# Changing a Nanobody Against a TonB C-Terminal Domain, Step by Step

The target is a TonB C-terminal domain-containing protein from Accumulibacter sp., and the binder is a nanobody. Residues are numbered sequentially along each chain.

Target sequence: MADEPDILDGYLPTNELTVPPTPESPIVILPPEHPDWMQFKGHVTLVLYIGESGVIDKIHPENSNLPASIEKLAIDTFQNARMRAGERNGQPRKAKMKILVEFEAL

Starting nanobody, the first baseline: EVQLVESGGGLVQPGGSLRLSCAASGVSSDNSIMGWFRQAPGKGREFVATHVSVGTIRRTNYADSVKGRFTISRDNAGNSVYLQMNSLRAEDTAVYYCLFLSLGVFNLRPGKKYWGQGTQVTVSS

A model of the two together, with the target as the first chain:
Amino acid sequence: MADEPDILDGYLPTNELTVPPTPESPIVILPPEHPDWMQFKGHVTLVLYIGESGVIDKIHPENSNLPASIEKLAIDTFQNARMRAGERNGQPRKAKMKILVEFEAL
Amino acid sequence: EVQLVESGGGLVQPGGSLRLSCAASGVSSDNSIMGWFRQAPGKGREFVATHVSVGTIRRTNYADSVKGRFTISRDNAGNSVYLQMNSLRAEDTAVYYCLFLSLGVFNLRPGKKYWGQGTQVTVSS
Repeated sequence: MADEPDILDGYLPTNELTVPPTPESPIVILPPEHPDWMQFKGHVTLVLYIGESGVIDKIHPENSNLPASIEKLAIDTFQNARMRAGERNGQPRKAKMKILVEFEAL
Repeated sequence: EVQLVESGGGLVQPGGSLRLSCAASGVSSDNSIMGWFRQAPGKGREFVATHVSVGTIRRTNYADSVKGRFTISRDNAGNSVYLQMNSLRAEDTAVYYCLFLSLGVFNLRPGKKYWGQGTQVTVSS
């Protein structure tokens, strides 16, 4: 009740879809240039709210331990992505899905 | 099946040079990192050099201890990586391991990380 479910009602979790949303092209986060990423282990879960057209309407980060700049890089990378909409029984549906993004020390 | 095969190690005098090679098979080189780590007896595995390939972007990075002496390169197909080691010192003595790390769609979790068997480099008078 206290989160923002009212503006995001109707986004089905992927387990209620017959076809989950998929990217139209590969989504790859280019590692940062500075070597900090090689010593850093971190993660964020991105909650993607994907419309019936495949446009990502909102991205909500949760459980992040990333520096703000790296979290923004992850969000921006996904925000620019094009998705194929999820479906339920052959009809496009609004979908909610979680993507774990991890940076692992090399 | 992914396999990484390292070669080029050996015994060399201080000030000498060696060139390490690593051939990866069973991988897609698109959007990947290849590199070298080393481990001296009784120590942990230490970063040496990486080559990042994402789209048309190519970037290299080096440990401070090897900058100016070591050069990483990667073949055009991206399946082999090389480490040219010049001005070798006794402290460079270690087993050198090749790394392959794939990056992918919805596999933005740590990419599949593969290590080679290691090749011994010994720098001794």

The structures and effects described here are plausible predictions from a structural model, and none has been verified by experiment.

## The CDR2 arginine and the CDR3 phenylalanine

Step 1. The binder's R59 sits in CDR2. What happens with R59G, which removes its whole side chain?

Prediction: R59G is disfavored by the calculation, and the baseline stays. In the baseline, the R59 side chain hydrogen-bonds to the backbone of the target's P31 and P32 and lies against the target's E33. The variant's placement is too uncertain to read new contacts from. Glycine probably fails because it offers neither reach nor a positive charge near acidic E33.

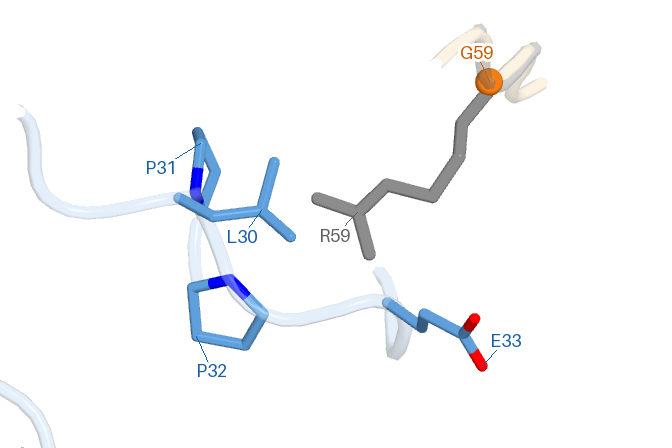
R59G in the binder, old side chain gray and new one orange, with the target's L30, P31, P32 and E33 in blue. Only one of the repeated predictions is pictured each time, with dashes for its possible hydrogen bonds; the text goes by what most predictions agree on, which may be fewer bonds.

Step 2. F106 is in the binder's CDR3. How does F106I, an aromatic ring traded for a smaller branched chain, compare?

Prediction: F106I is judged neutral, so the baseline is kept. F106 rests on the target's P23, M97 and I99, whereas I106 holds no lasting contact with the target. The contacts alone would suggest a loss, and they do not explain the even result.

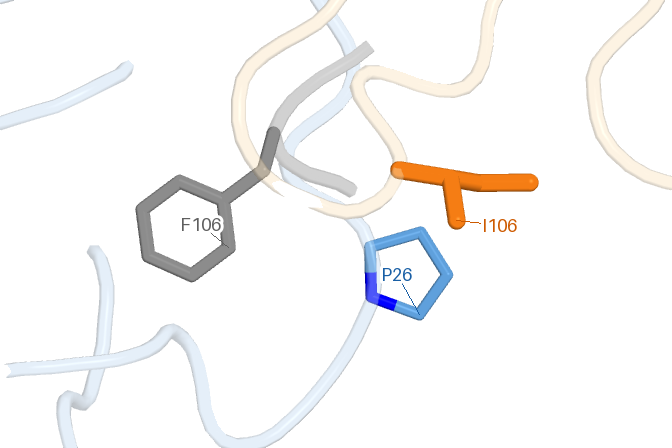
F106I in the binder, shown with the target's P26.

Step 3. Back in CDR2, two changes arrive together: V54I + R59A. Does the pair help or hurt?

Prediction: the pair is disfavored, and neither change is carried forward. V54 touches the target's L30 in the baseline, while R59 makes the backbone hydrogen bonds and the E33 contact described above. The new pose is unreliable. Losing the arginine's charge and length may contribute, but the pair cannot show which change matters.

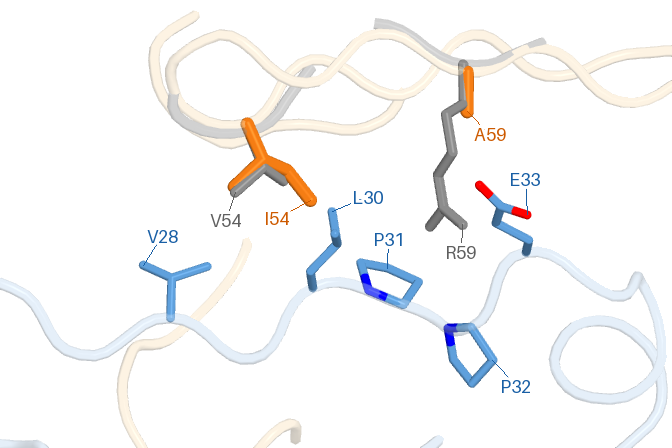
V54I + R59A in the binder, with the target's V28, L30, P31, P32 and E33.

Step 4. What if position 59 takes a rigid, uncharged residue, R59P?

Prediction: R59P is disfavored, leaving the baseline as it was. The same hydrogen bonds to P31 and P32 and the same contact with E33 are at stake, and again the model settles on no dependable arrangement. Proline's short, nonpolar side chain likely cannot stand in for arginine.

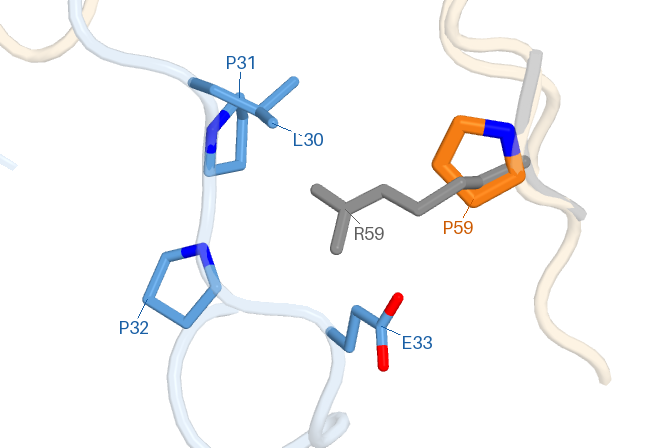
R59P in the binder, with the target's L30, P31, P32 and E33.

Step 5. Now a large aromatic goes in at 59 while a neighboring CDR2 position gains an acid: T50D + R59W. How does this pair fare?

Prediction: T50D + R59W is disfavored, and the baseline holds. T50 only grazes the target's M38 and L106, both nonpolar, so a negative charge there may be unwelcome. Tryptophan has size but lacks arginine's charge. With no trustworthy pose and two changes at once, the blame cannot be divided.

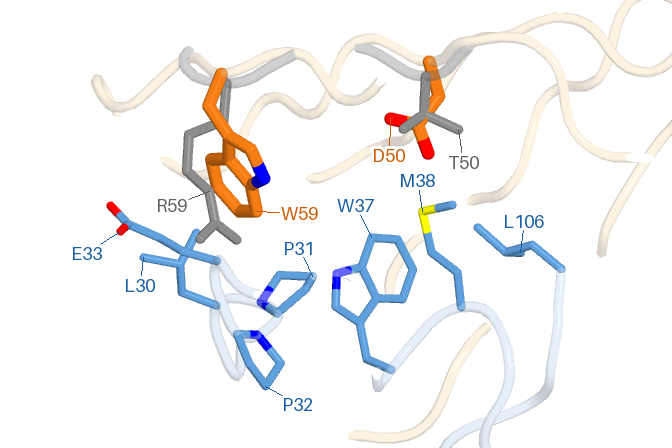
T50D + R59W in the binder, with the target's L30, P31, P32, E33, W37, M38 and L106.

## CDR3, with one visit to CDR1

Step 6. G111 lies late in CDR3 and does not touch the target. Can G111A, the addition of a single methyl group, matter?

Prediction: G111A is strongly favored by the calculation and becomes the new baseline. A111 does not touch the target either. The differences appear elsewhere: the N61 side chain hydrogen-bonds to the backbone of the target's E33, V105 meets V28, and F106 pairs backbone to backbone with I27, while L99 loses L106. Alanine is less flexible than glycine, which may help CDR3 hold its shape.

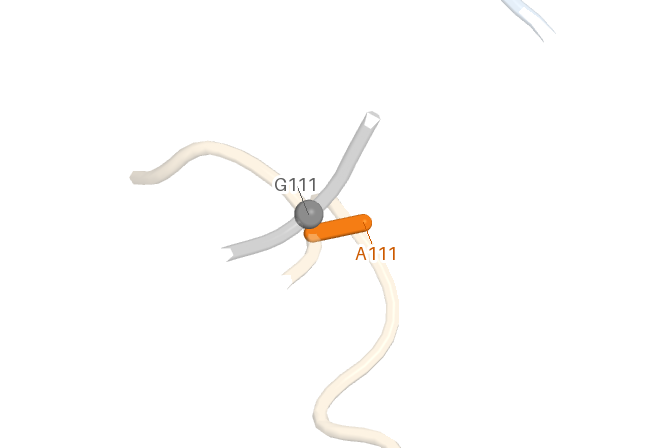
G111A in the binder, with no target residue close enough to be drawn.

Step 7. G104 is near the middle of CDR3. What does G104E do, giving a bare position a long, acidic side chain?

Prediction: G104E is favored and joins the baseline. G104 merely brushes the target's I27 and V28; the new E104 lies against P26. Nearby, L99 regains L106, and the backbones of L103 and V105 hydrogen-bond to those of I29 and I27. In exchange, N61 loses its bond to E33, L103 leaves V28 and V105 leaves P26. The likely gain is simply a side chain where there was none.

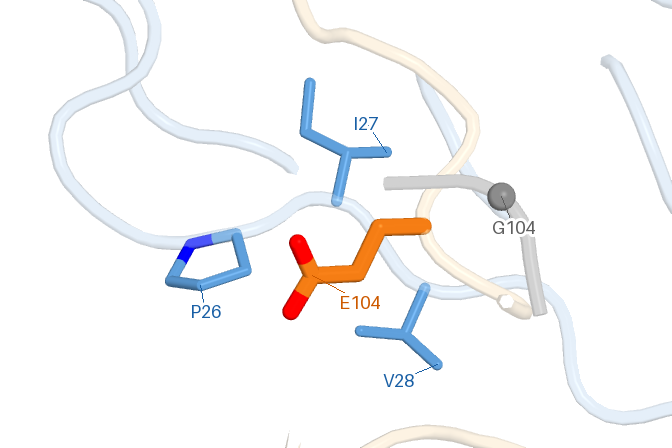
G104E in the binder, with the target's P26, I27 and V28.

Step 8. One change in CDR1 and one in CDR3 come together: I33L + L108P. What is their joint effect?

Prediction: the pair is favored, and both changes enter the baseline. L33 keeps the contact that I33 had with the target's W37, and position 108 has no lasting target contact before or after. Elsewhere, F47 reaches P35, T50 reaches M38, and N61 recovers its hydrogen bond to the backbone of E33. Neither change was tested alone, so the credit stays shared and the cause open.

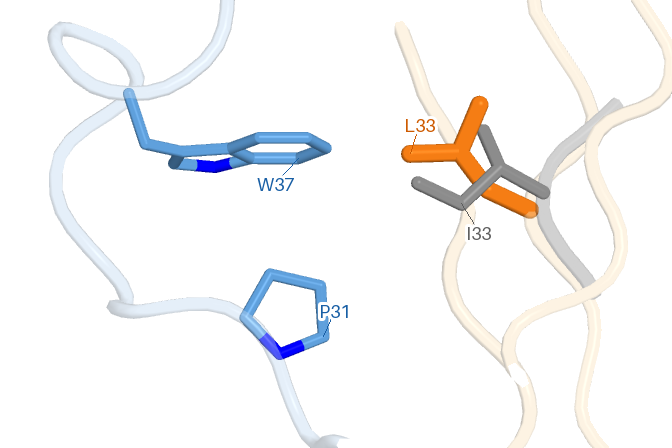
I33L in the binder, with the target's P31 and W37.

Step 9. L103 sits in CDR3. What follows from L103E, a greasy side chain replaced by a charged one?

Prediction: L103E is strongly disfavored, so the baseline does not move. L103 touches the target's P31, and its backbone hydrogen-bonds to that of I29. The variant's pose cannot be trusted, so the fate of these contacts is unclear. A negative charge is probably a poor match for such nonpolar surroundings.

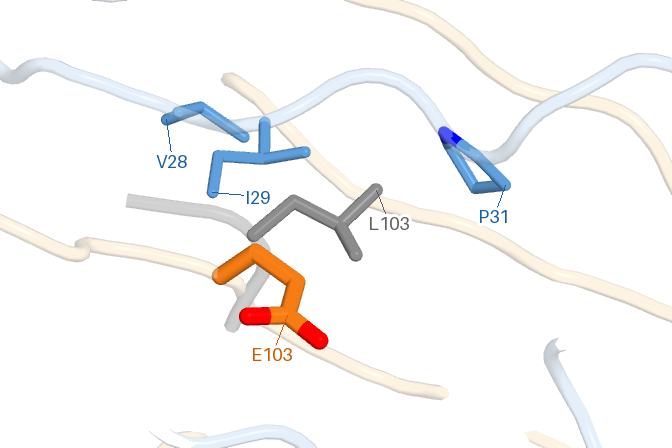
L103E in the binder, with the target's V28, I29 and P31.

## CDR2 and CDR3 along the proline-rich segment

Step 10. V54 in CDR2 is small and nonpolar. Does V54W, with far more surface, improve on it?

Prediction: V54W is disfavored, and valine stays in the baseline. Yet W54 keeps V28 and L30, adds I29, and its side chain hydrogen-bonds to the backbone of V28 and I29. The binder's E104 also gains V28, while I57 gives up L30. Bulk that displaces a neighbor is a possible reason, but the richer contacts do not account for the result.

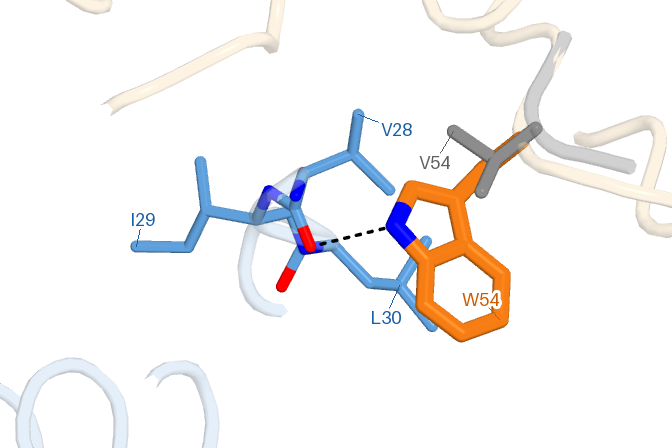
V54W in the binder, with the target's V28, I29 and L30.

Step 11. L99 opens the CDR3 contact region. What does L99W bring?

Prediction: L99W is strongly disfavored, and the baseline keeps leucine. W99 holds on to the target's L106 and adds M38, but F47 loses P35 and N61 loses its hydrogen bond to E33. Tryptophan may be too large here, gaining locally while disturbing its surroundings.

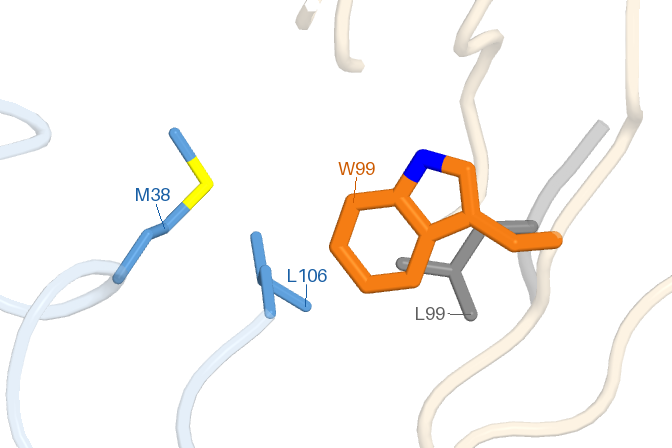
L99W in the binder, with the target's M38 and L106.

Step 12. Two polar swaps are made at once, R59Q in CDR2 and E104Y in CDR3. Does the combination hold up?

Prediction: R59Q + E104Y is strongly disfavored; neither is kept. R59 touches L30 and E33 in this baseline, and Q59 retains only E33. Y104 keeps P26 and adds V28, and L103 gains I29. Glutamine's missing positive charge could be part of the cost, though the pair leaves the share of each change unknown.

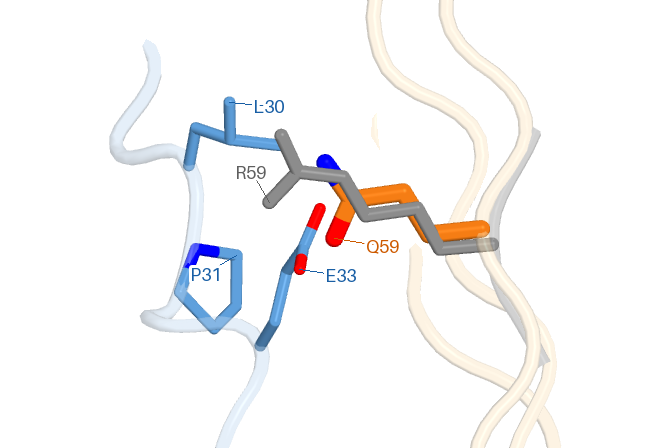
R59Q in the binder, with the target's L30, P31 and E33.

## The CDR3 residues facing the target's strands

Step 13. Return to F106, now in the improved baseline. What does F106W, one aromatic for a larger one, do?

Prediction: F106W is neutral, and phenylalanine remains. W106 preserves the contacts with the target's P23, I27, M83, M97 and I99 and adds F78. Both side chains are large and aromatic, which probably explains why they rank alike.

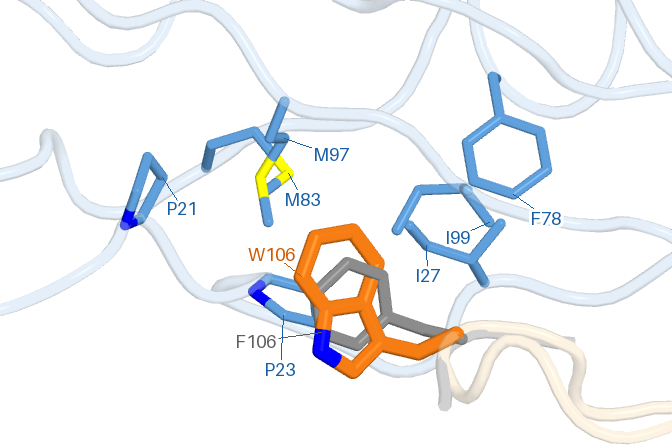
F106W in the binder, with the target's P21, P23, I27, F78, M83, M97 and I99.

Step 14. Next door, V105L lengthens a nonpolar side chain. Is the extra length useful?

Prediction: V105L makes no real difference, so the baseline is unchanged. The backbone hydrogen bond to I27 survives, as do contacts with I29 and F78. L105 trades its side-chain contact with I27 for T77 and V101, and L103 gains I29. Two similar nonpolar side chains seem to serve equally well.

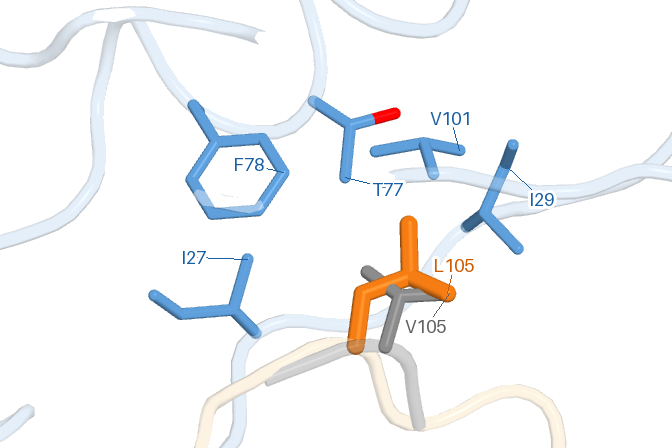
V105L in the binder, with the target's I27, I29, T77, F78 and V101.

Step 15. What if position 106 becomes long and positively charged, F106R?

Prediction: F106R is disfavored and set aside. R106 leaves the contacts F106 had with P23, I27, M83, M97 and I99, and only skims L100. N107 gains I99 and P110 gains the target's E102, but L101 loses W37. A charged side chain likely suits this largely nonpolar surface poorly.

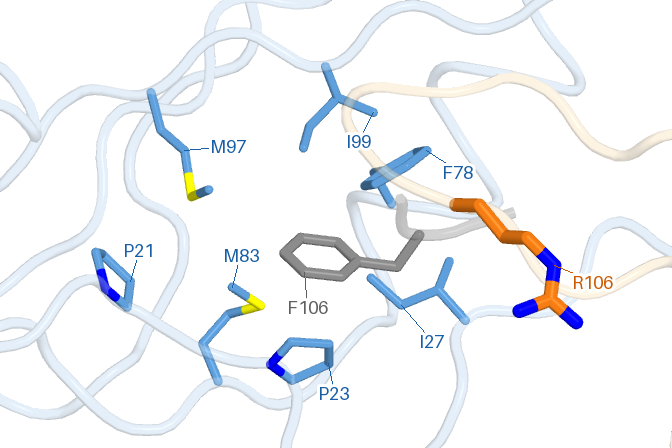
F106R in the binder, with the target's P21, P23, I27, F78, M83, M97 and I99.

Step 16. E104D keeps the acid on the binder's CDR3 but shortens it. Does length matter?

Prediction: E104D comes out level with the baseline, which stays. E104 rests on P26; D104 has only light contact with P26, I27 and V28, while L103 gains I29. The shared negative charge may be why the two acids rank alike.

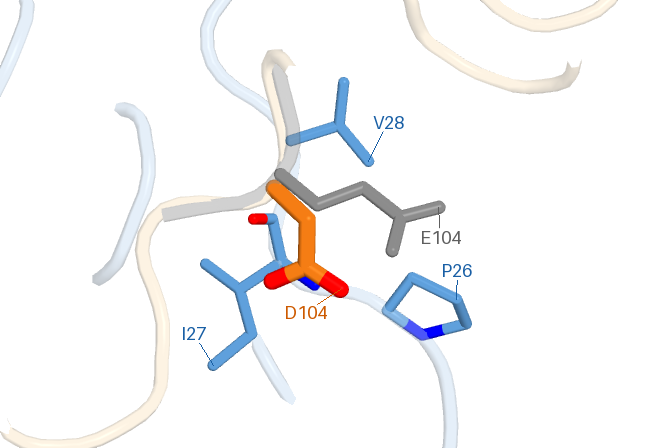
E104D in the binder, with the target's P26, I27 and V28.

## From CDR1 through CDR2 to CDR3

Step 17. S28T in CDR1 and S53L in CDR2 are made together. What do they change?

Prediction: S28T + S53L is neutral, and the baseline carries on without them. Neither position has a lasting target contact before or after, which fits the flat result.

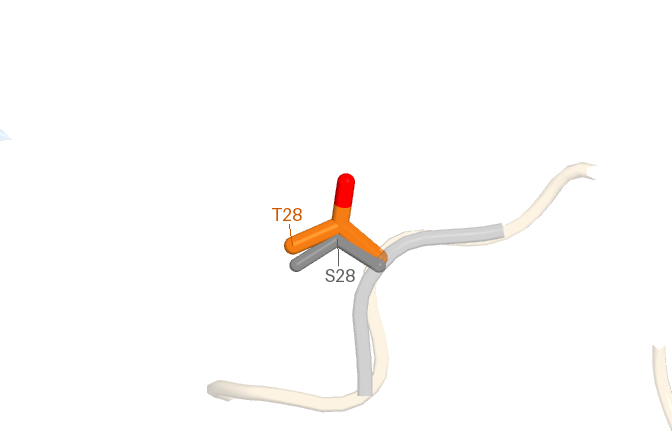
S28T in the binder, with no target residue close enough to be drawn.

Step 18. Position 59 now receives a purely nonpolar side chain, R59L. Is that enough beside the target's prolines?

Prediction: R59L is strongly disfavored, and arginine stays. L59 loses E33 and has only a faint touch on L30. V52 gains P31, but F47 loses P35 and L101 loses W37. Leucine cannot offer a positive charge to E33, a likely part of the penalty.

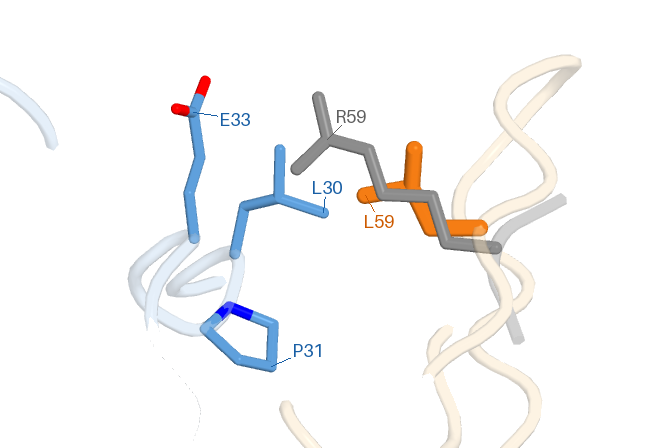
R59L in the binder, with the target's L30, P31 and E33.

Step 19. Two CDR3 leucines change together: L99F + L103T. How does the pair rank?

Prediction: L99F + L103T is strongly disfavored, so the baseline stands. F99 keeps L106 and adds M38; T103 keeps both P31 and its backbone hydrogen bond to I29; K113 gains L106. The listed contacts do not explain the loss, nor can it be assigned to either change.

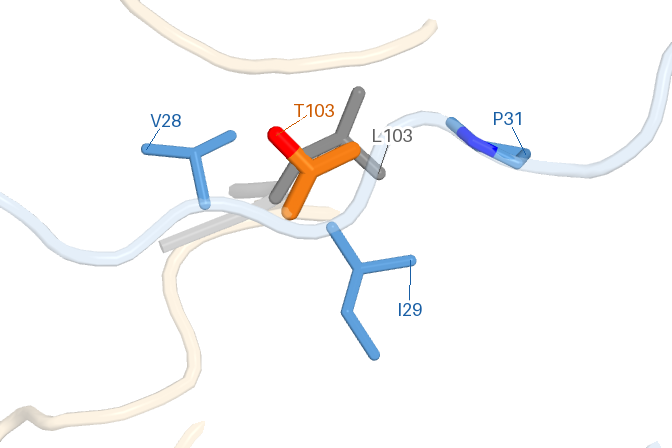
L103T in the binder, with the target's V28, I29 and P31.

## The best design and what this target wants

The best design is the baseline formed at step 8, carrying G111A, G104E, I33L and L108P. The calculation strongly favors it over the start.

Final nanobody: EVQLVESGGGLVQPGGSLRLSCAASGVSSDNSLMGWFRQAPGKGREFVATHVSVGTIRRTNYADSVKGRFTISRDNAGNSVYLQMNSLRAEDTAVYYCLFLSLEVFNPRPAKKYWGQGTQVTVSS

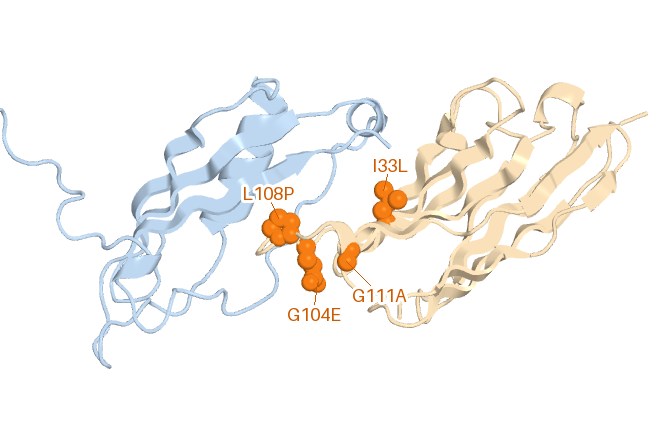
The whole final complex, target pale blue and binder pale orange, with the changed side chains as orange spheres.

The predictions favor a mostly nonpolar binder surface with a few well-placed polar groups. Arginine at 59 is the clearest case: glycine, proline and leucine each rank worse alone, and alanine, tryptophan and glutamine do so in pairs. A long, positive side chain near the target's E33 is the safest choice.

In CDR3, position 106 accepts phenylalanine or tryptophan against P23, M97 and I99; isoleucine also ranked level in the starting design, but arginine did not. Position 105 takes valine or leucine. Position 103 should avoid glutamate, while threonine remains unresolved because it came with L99F. Leucine at 99 beats tryptophan, and at 104 either acid serves, with glutamate better than glycine.

In CDR2, valine at 54 is preferred to tryptophan; isoleucine was never tested apart from R59A. Alanine at 111 helps without touching the target, and L33 with P108 helps as a pair. K113, modelled in a salt bridge with the target's E104, was never varied, so its importance is untested.

What to avoid, then, is charge at 103 or 106, excess bulk at 54 or 99, and any loss of R59. V54W adds a caution: more contacts do not guarantee a better predicted design.